Designing a minibinder against a Burkholderia macro domain-containing protein

Our target is a macro domain-containing protein from Burkholderia: MDSFDLSDLDNVSLDGLEFCLHVYRIFEGLRQTEEGRVKLRMRASDVEKKILEELLPICKFVQARYRPGRYISVRWIDGNQAFDAELEQHGDYVSKGHHPSRVYLEVTCAVHSNDHLCRELITKSGACFSPDGVKRRKSGEIASDPVVYAGVEYAQSFSNIVLDRISKKIKKNYPPGTILVIPCTPGNLCFQDDWDALVSSVKCRLPTHSFGEIFIYDTTLEHMTSL

Our starting design is a 92-residue minibinder: DNILTIPFKNGKSSAEDLRKILKAADKFSPKTRKLIKQAFKALIKKIKKRKGLDDDDDFDDDDFEDLIEKLIDLDGDGDDDNESLTVHIYFA

Predicted complex (target, then binder):
């Protein structure tokens, strides 16, 4: 039973490092029980969904970009607004014009369409194979078969999911310069070559856009890239 | 959540990687261990298909070490042109 409340973060401007501390405390609080871990895996309520799909990704961006000369404050906005957060930036790099003093941030998650079936099967049975091999049978049972990937095949296939999410966000007419953050849940990309292949494929096919930065990262490993 | 990647690298120390997975396997549930075995079988079948070999073997009675030995035998051809293979297992 998730009793945590995100209202203390809603529409409050916090220094980016303070924002991360608050989000991590909430997240770790949920992870202390098996019930909390299951709620997170299943995205059981809006709270878990927002932590995983908005708050943690904002934290990842802040930690990647916050540095001497670029100080970032975050105002996360709960609800149905057109963007997930507004950033206020300060410091020498901002004063010199390298970064805007105010900018919107939007998160869009790149996940396989069968990812929810995998999460359900993990919860029921403890493990499953890749989403490419998972299906719900007519009986209602979830079947999972092993999938063998060759070389960078999986990373290249996942690039289509990333490009689809970018294309959908381009159509929404965000203010020019908006930061798009894309958490990628491709599974374990075993090698740096897999990440490089994903990035290359996305860059080669990236549509014309008005985002100030498209920041993609692997939710499981430490891979991250600005497109 | 946790992800176990079962690799088969062309012409390299795949046996060491697979045996590391087996050492960790005792920590997994019986269901997860069954999936690991299924992953090994899927790798063997894929490699045999790549090489044009018969793939009608029944592996149901093979233990993990038998399956690893089959993978090592298939790796011993030393064909560096083949891409690496992987199977992913996701678990709680």
């Amino acid at each position: 039973m998730d009793s945590f409340d995100l209202s203390d973060l809603d529409n409050v401007s916090l220094d980016g490092l303070e924002f991360c501390l608050h989000v991590y405390r909430i997240f770790e609080g949920l992870r202390q029980t098996e019930e909390g871990r299951v709620k997170l895996r299943m995205r059981a309520s809006d709270v878990e969904k927002k932590i995983l799909e908005e708050l943690l990704p904002i934290c990842k961006f802040v930690q990647a970009r916050y540095r001497p000369g670029r100080y970032i404050s975050v105002r996360w906005i709960d609800g149905n607004q057109a963007f997930d957060a507004e950033l206020e930036q300060h410091g020498d790099y901002v004063s010199k014009g390298h970064h805007p003093s105010r900018v919107y941030l939007e998160v869009t998650c790149a996940v396989h369409s069968n990812d929810h079936l995998c999460r359900e099967l993990i919860t029921k049975s403890g493990a499953c194979f890749s989403p490419d091999g998972v299906k719900r049978r007519k009986s209602g049972e979830i079947a999972s078969d092993p999938v063998v990937y060759a070389g960078v095949e999986y990373a290249q296939s996942f690039s289509n999911i990333v490009l689809d999410r970018i294309s959908k966000k381009i159509k929404k007419n965000y203010p020019p310069g908006t930061i798009l953050v894309i958490p990628c849940t491709p599974g374990n990309l075993c090698f740096q070559d897999d990440w490089d292949a994903l990035v290359s494929s996305v860059k080669c096919r990236l549509p014309t856009h008005s985002f100030g930065e498209i920041f993609i990262y692997d939710t499981t490993l430490e891979h991250m890239t600005s497109l | 959540d946790n992800i176990l990647t079962i690799p088969f690298k062309n012409g390299k120390s795949s046996a060491e990687d697979l045996r590391k997975i087996l050492k960790a396997a005792d920590k997994f549930s019986p269901k997860t261990r069954k999936l690991i075995k299924q992953a090994f079988k899927a790798l063997i079948k894929k490699i045999k298909k790549r090489k044009g070999l018969d793939d009608d073997d029944d592996f149901d009675d093979d233990d993990f070490e038998d399956l690893i030995e089959k993978l090592i035998d298939l790796d011993g051809d030393g064909d560096d042109d083949n891409e690496s293979l992987t199977v992913h297992i996701y678990f709680a």

The site is mostly loops. The binder's second strand and its flanking residues form backbone hydrogen bonds with target Gly126, Cys128, Tyr149 and Gly151, while its second helix covers target Phe129, Pro146 and Val148. Every mutation is in the binder, and residues numbered above 92 are the target's, as is Arg41. All structures and binding outcomes here come from computation rather than experiment. Each mutant is compared with the parent sequence, the best design so far.

We begin with p.Lys9Leu/p.Glu83Pro/p.Val87Ala. Lys9 has no stable partner, Glu83 touches Gly151, and Val87, in the second strand, rests against Phe129 and Val148. Here is the call: predicted binding is down. Leu9 reaches Phe191 and Pro83 meets Ala150, but Ala87 only grazes Val147. Losing valine's hydrophobic packing is a plausible cause.

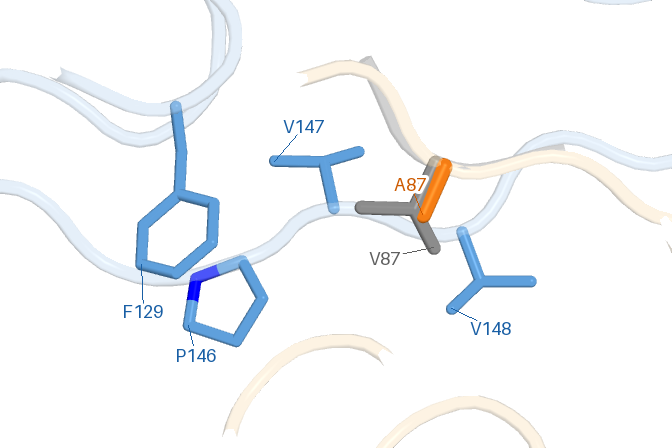
Here is p.Val87Ala near target Phe129 and Val148, with the old side chain gray, the new one orange and target residues blue. These views use one predicted model apiece and draw its polar contacts as dashes; the text goes by what most predictions agree on, which may be fewer bonds.

Next is p.Ala42Leu/p.Lys46Trp/p.Thr86Phe. On the helix, Ala42 touches Pro146 and Lys46 touches Val148; on the strand, Thr86 pairs with the backbone of Tyr149. In this binder, the combination sharply reduces predicted binding. Yet those contacts survive, Leu42 adds Val148, and Phe86 leans on Tyr149, so the contacts don't explain the drop.

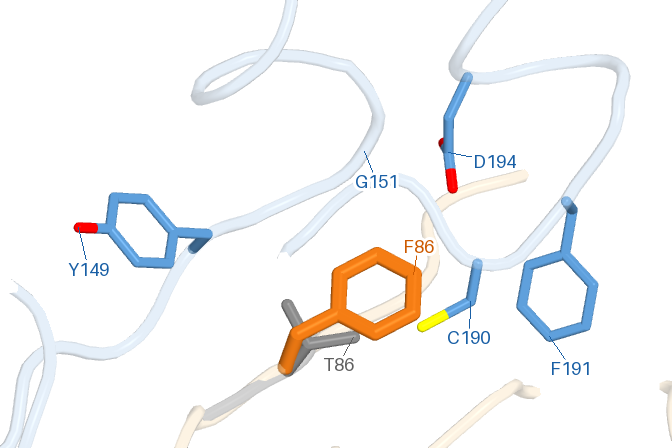
We see p.Thr86Phe with target Tyr149, Gly151 and Phe191.

In p.Lys31Arg/p.Leu85Met, the helix's Lys31 starts against Ser125, and the strand's Leu85 against Val148 and Ala150. Interaction with the target is expected to be about unaffected. Arg31 adds a hydrogen bond to the Ala127 backbone while Met85 loses Ala150, changes that may be minor or may cancel.

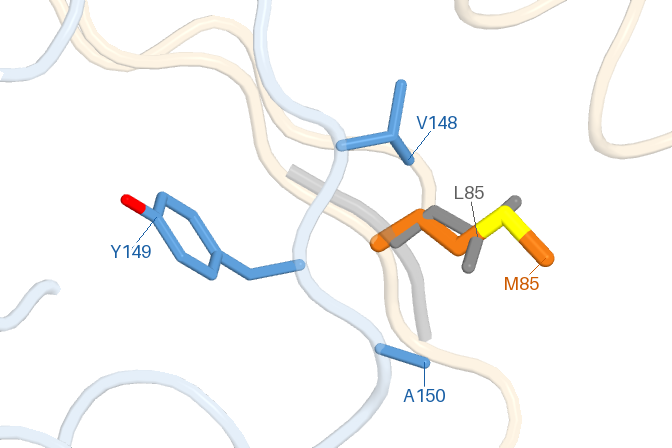
This is p.Leu85Met beside target Val148, Tyr149 and Ala150.

Now take p.Lys31Arg/p.Thr32Ser, changing the same lysine and its neighbour, which brushes Gly126 and Ala127. Modelled affinity holds roughly steady. Ser32 grazes Ala127 and Arg31 again bonds to its backbone, so that bond seems to be worth little.

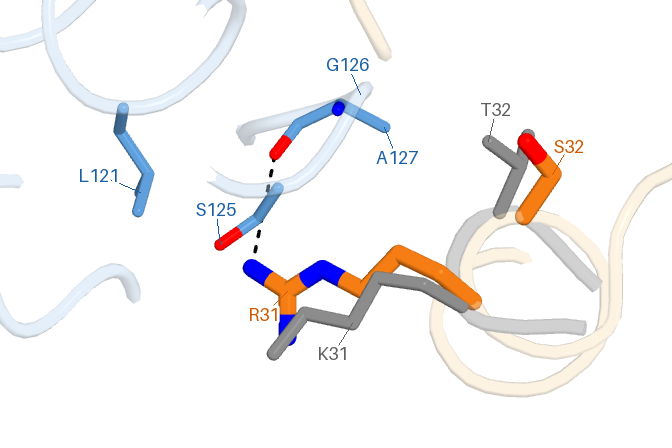
Target Ser125, Gly126 and Ala127 accompany p.Lys31Arg/p.Thr32Ser.

With p.Lys31Leu/p.Leu35Phe, we change that lysine and Leu35, a helical turn away, which covers Ala127, Cys128 and Phe129. The model renders the binder about as sticky as before. Leu31 shifts to Gly126 and Ala127, Phe35 keeps leucine's partners, and Tyr90 loses Ser130 and Pro131. This stretch of helix appears tolerant.

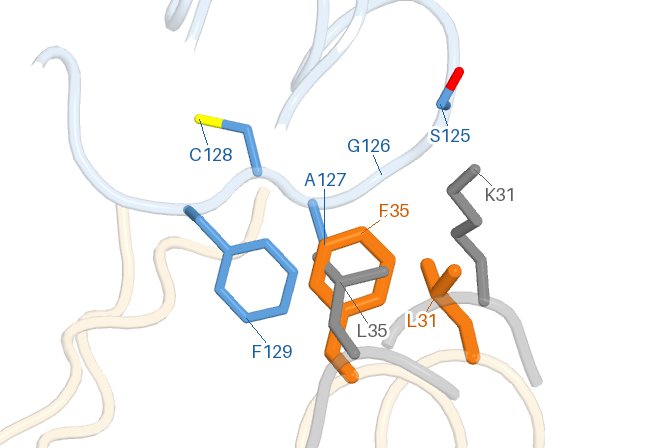
Here is p.Lys31Leu/p.Leu35Phe along target Ser125 to Phe129.

Consider p.Leu35Met/p.Gln38Phe/p.Tyr90Val. All three original residues touch Phe129; Tyr90, on the strand, also meets Ser130, Pro131 and Gly187 and pairs with the Cys128 backbone. Against the parent sequence, this mutant ranks lower for predicted binding. The helix contacts persist, but Val90, while keeping the backbone bond, trades the ring's packing for Ile122. Valine may be too short here.

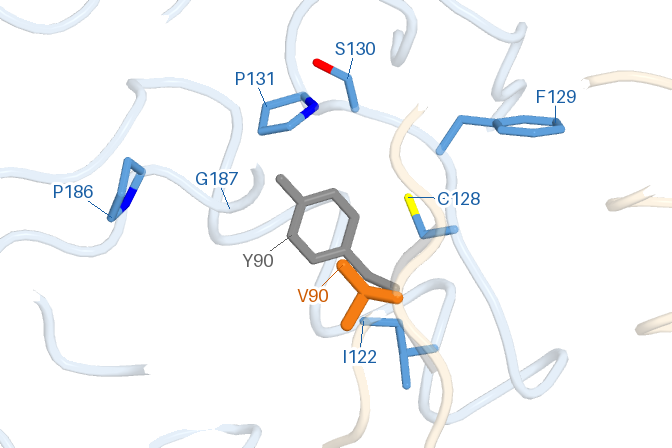
We see p.Tyr90Val among target Ile122, Cys128 and Pro131.

Then comes p.Leu35Met/p.Val87Trp, replacing two residues that share Phe129. The call is that predicted binding is far down. The model cannot place the binder reliably, so there are no new contacts to read. Tryptophan may overfill valine's space, though its effect isn't isolated.

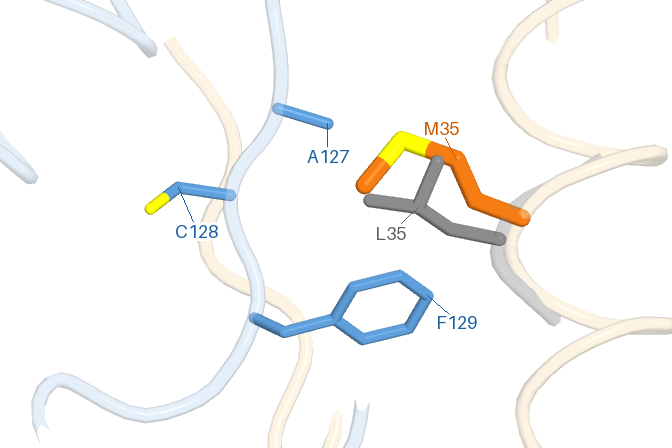
This is p.Leu35Met with target Ala127, Cys128 and Phe129.

In p.Lys9Arg/p.Ala42Pro/p.Leu85Val, Lys9 starts free of the target, Ala42 against Pro146, and Leu85 against Val148 and Ala150. These mutations greatly reduce computed binding. Again no dependable arrangement emerges. Proline lacks the backbone hydrogen that a helix needs, which makes it a suspect.

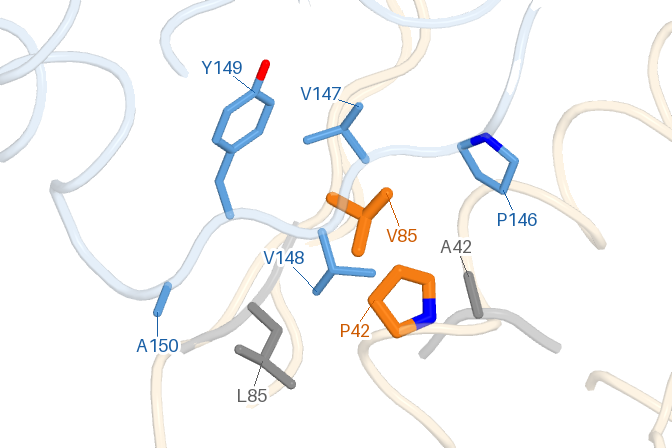
The mutant is laid onto the parent's pose, showing p.Ala42Pro/p.Leu85Val near target Pro146, Val148 and Ala150.

Next is p.Phe8Tyr/p.Thr32Val/p.Ser84Arg. Phe8, in the first strand, has no lasting contact, Thr32 skims Gly126 and Ala127, and the loop's Ser84 pairs with the Gly151 backbone. Interaction is predicted to be favoured, and this becomes the parent sequence. Arg84 keeps that bond, adds another to Gly151, lies against Phe191 and forms salt bridges with Asp193 and Asp194. Glu83, His88 and Tyr90 lose some packing. Since Tyr8 and Val32 hardly engage, the likeliest contributor is arginine's long, positive side chain reaching an acidic patch.

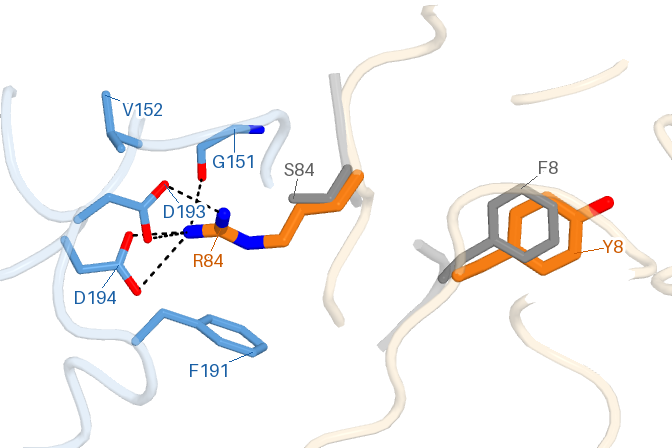
Here is p.Phe8Tyr/p.Ser84Arg with target Gly151, Phe191, Asp193 and Asp194.

Now p.Asp1Tyr/p.Lys31Tyr. In this parent, the terminal Asp1 forms a salt bridge with target Arg41, and Lys31 touches Ser125. Predicted affinity goes down. Tyr1 moves to Arg119 and Ile122, and Tyr31 adds Ala127. The salt bridge is gone, but these contacts don't establish a cause.

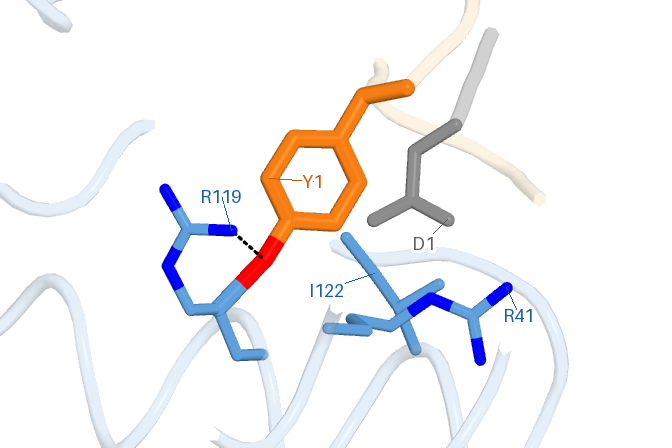
Target Arg41, Arg119 and Ile122 accompany p.Asp1Tyr.

Take p.Ala24Glu/p.Gln38Arg/p.Tyr90Arg. Ala24, in the first helix, is off the interface, Gln38 touches Phe129, and Tyr90 now contacts Cys128, Phe129, Ser130, Pro186 and Asn188. In the model, the binder is hardly more or less sticky, so none is kept. Arg38 forms a salt bridge with Asp145, and Arg90 with Asp115. Lost packing, including Asp1 on target Arg41 and Ile3 on Asn188, may offset them.

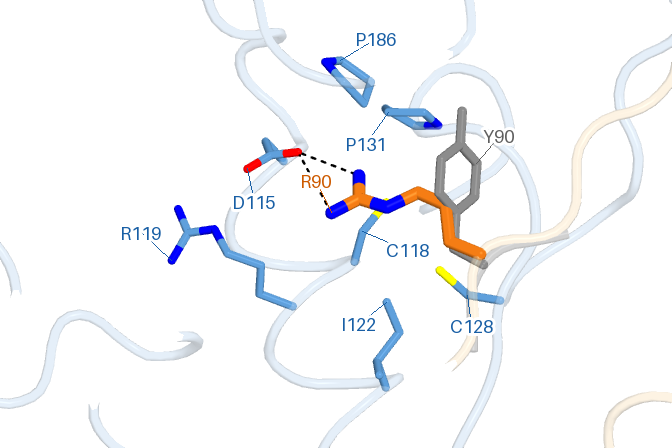
We see p.Tyr90Arg near target Asp115, Ile122 and Cys128.

With p.Asp1Gly/p.Tyr90Arg, we replace that same tyrosine and the aspartate paired with target Arg41. This mutant ranks higher for predicted binding than the parent sequence and takes its place. Gly1 lets go of the target. Arg90 keeps the Cys128 bond, bridges to Asp115, touches Pro131 and hydrogen-bonds to the Pro186 backbone, while Glu83 regains Gly151. Arginine lacks those proline contacts in the previous mutant, so its seating may matter, although Gly1 could also contribute.

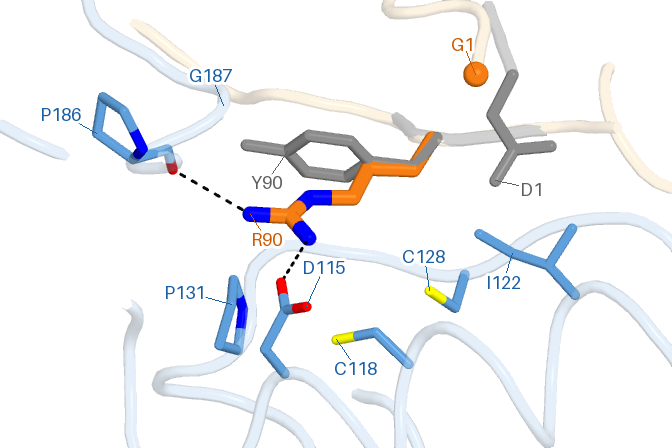
This is p.Asp1Gly/p.Tyr90Arg with target Asp115, Pro131 and Pro186.

Next, p.Glu83Arg/p.Arg90Lys changes the glutamate on Gly151 and the arginine on Asp115. The call: predicted binding is essentially flat. Lys90 retains the salt bridge but loses Pro131 and Pro186, while Arg83 pairs with Glu153. Positive charge at 90 may suffice, or the new bridge may compensate.

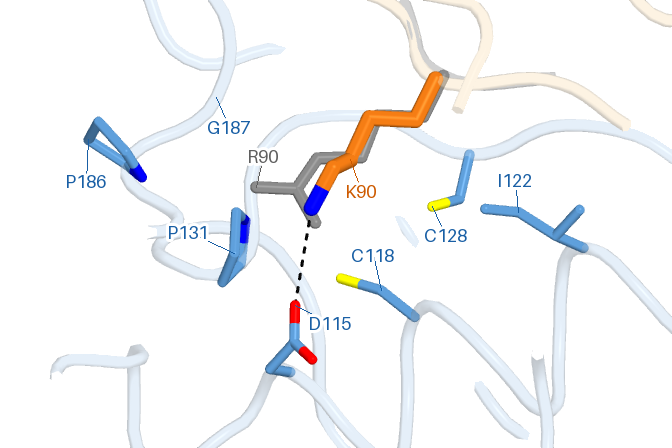
Here is p.Arg90Lys among target Asp115, Cys128 and Pro186.

In p.Leu43Ala/p.Thr86Trp, the helix's Leu43 initially grazes Val148, and Thr86 pairs with Tyr149. Together they reduce predicted binding severely. Trp86 gains contacts with Tyr149, Gly151 and Tyr154, and Lys46 bridges to Glu153, but His88 loses Tyr149 and the helix loses some packing. The large ring may displace its neighbours, or Leu43 may support the binder's own fold.

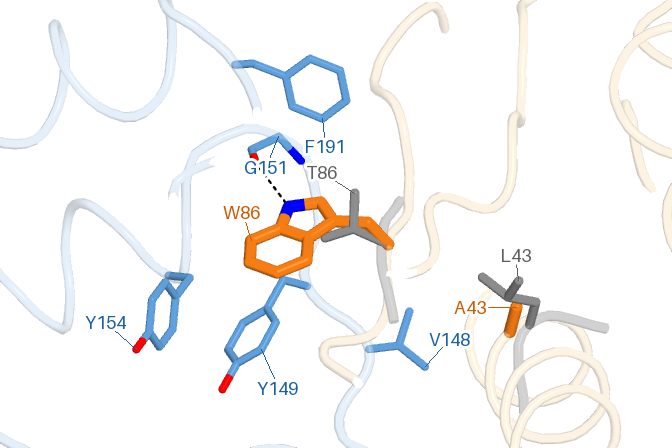
Target Val148, Tyr149 and Tyr154 accompany p.Leu43Ala/p.Thr86Trp.

Consider p.Leu35Ala/p.Lys46Tyr, where Leu35 spans Ala127 to Phe129 and Lys46 meets Val148. Interaction is expected to be largely unaffected. Tyr46 keeps Val148, Ala35 retains only Phe129, and Lys31 loses its contacts, suggesting that this packing is not essential.

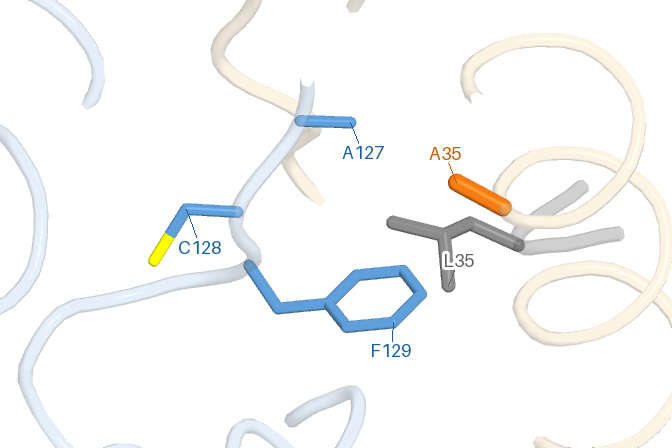
We see p.Leu35Ala beside target Ala127, Cys128 and Phe129.

Now p.Gln38Asp/p.Ala92Met. Gln38 touches Phe129, and the terminal Ala92 pairs with the Gly126 backbone. Computed affinity holds about steady. Both contacts persist, and Met92 adds Ile122 and Thr123. Packing at a mobile chain end may bring little benefit.

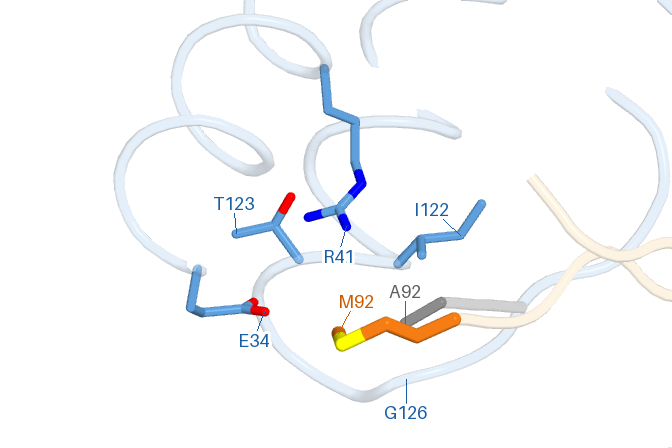
This is p.Ala92Met near target Ile122, Thr123 and Gly126.

With p.Leu35Phe/p.Ala42Phe, rings replace the leucine over Ala127 to Phe129 and the alanine on Pro146. The model renders the binder less sticky. Phe35 keeps the same partners, Phe42 adds Val147 and Val148, and Lys31 loses Ala127. Since an earlier mutant tolerates Phe35, crowding at 42 is the likelier cause.

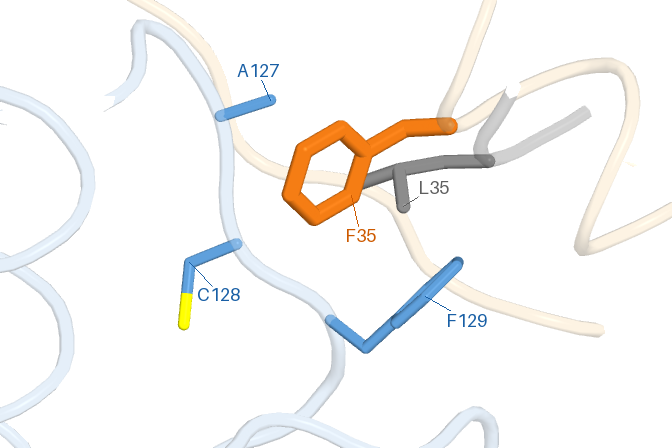
Here is p.Leu35Phe with target Ala127, Cys128 and Phe129.

In p.Lys31Pro/p.Leu85Glu/p.Arg90Glu, Lys31 starts on Ser125 and Ala127, Leu85 on Val148 and Ala150, and Arg90 bridged to Asp115. Benchmarked against the parent sequence, the mutant ranks lower for predicted binding. Pro31 loses Ala127, Glu85 loses Ala150, and Glu90 loses the bridge. Repulsion from Asp115 is plausible, though a helical proline or a charge against hydrophobic Val148 could also cost something.

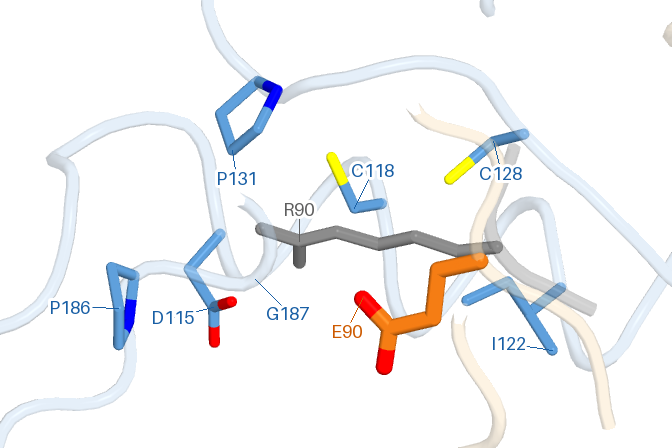
Target Asp115, Ile122 and Cys128 accompany p.Arg90Glu.

The best design overall carries p.Asp1Gly/p.Phe8Tyr/p.Thr32Val/p.Ser84Arg/p.Tyr90Arg. Its predicted binding is far better than the starting design's, and its interface is modelled with confidence.

Here is its sequence: GNILTIPYKNGKSSAEDLRKILKAADKFSPKVRKLIKQAFKALIKKIKKRKGLDDDDDFDDDDFEDLIEKLIDLDGDGDDDNERLTVHIRFA

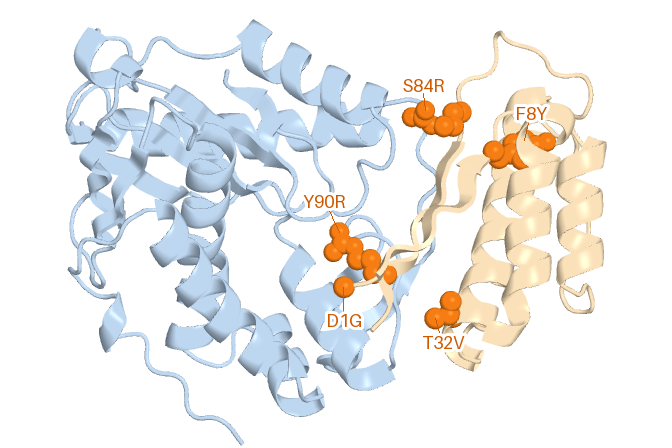
The whole final complex shows the target in pale blue, the binder in pale orange and the changed side chains as orange spheres.

So what does this target want? The predictions favour an extended segment held by backbone hydrogen bonds at binder positions 84, 86, 90 and 92, with hydrophobic Leu85, Val87 and Ile89 covering the target's Phe129 and Val148 surface. They favour a long, positive side chain near each end: arginine at 84 for Asp193 and Asp194, and arginine, or perhaps lysine, at 90 for Asp115. Helix positions 31, 35 and 38 accept varied side chains without evident gain.

The predictions also favour keeping alanine at 42, threonine at 86 and valine at 87. They argue against bulky replacements there, proline in the contacting helix, and valine or glutamate at 90, though each warning comes from mutations made in combination. Extra contacts alone are a poor guide: the designs predicted to bind best preserve the close fit in the middle and match the target's charges at the edges.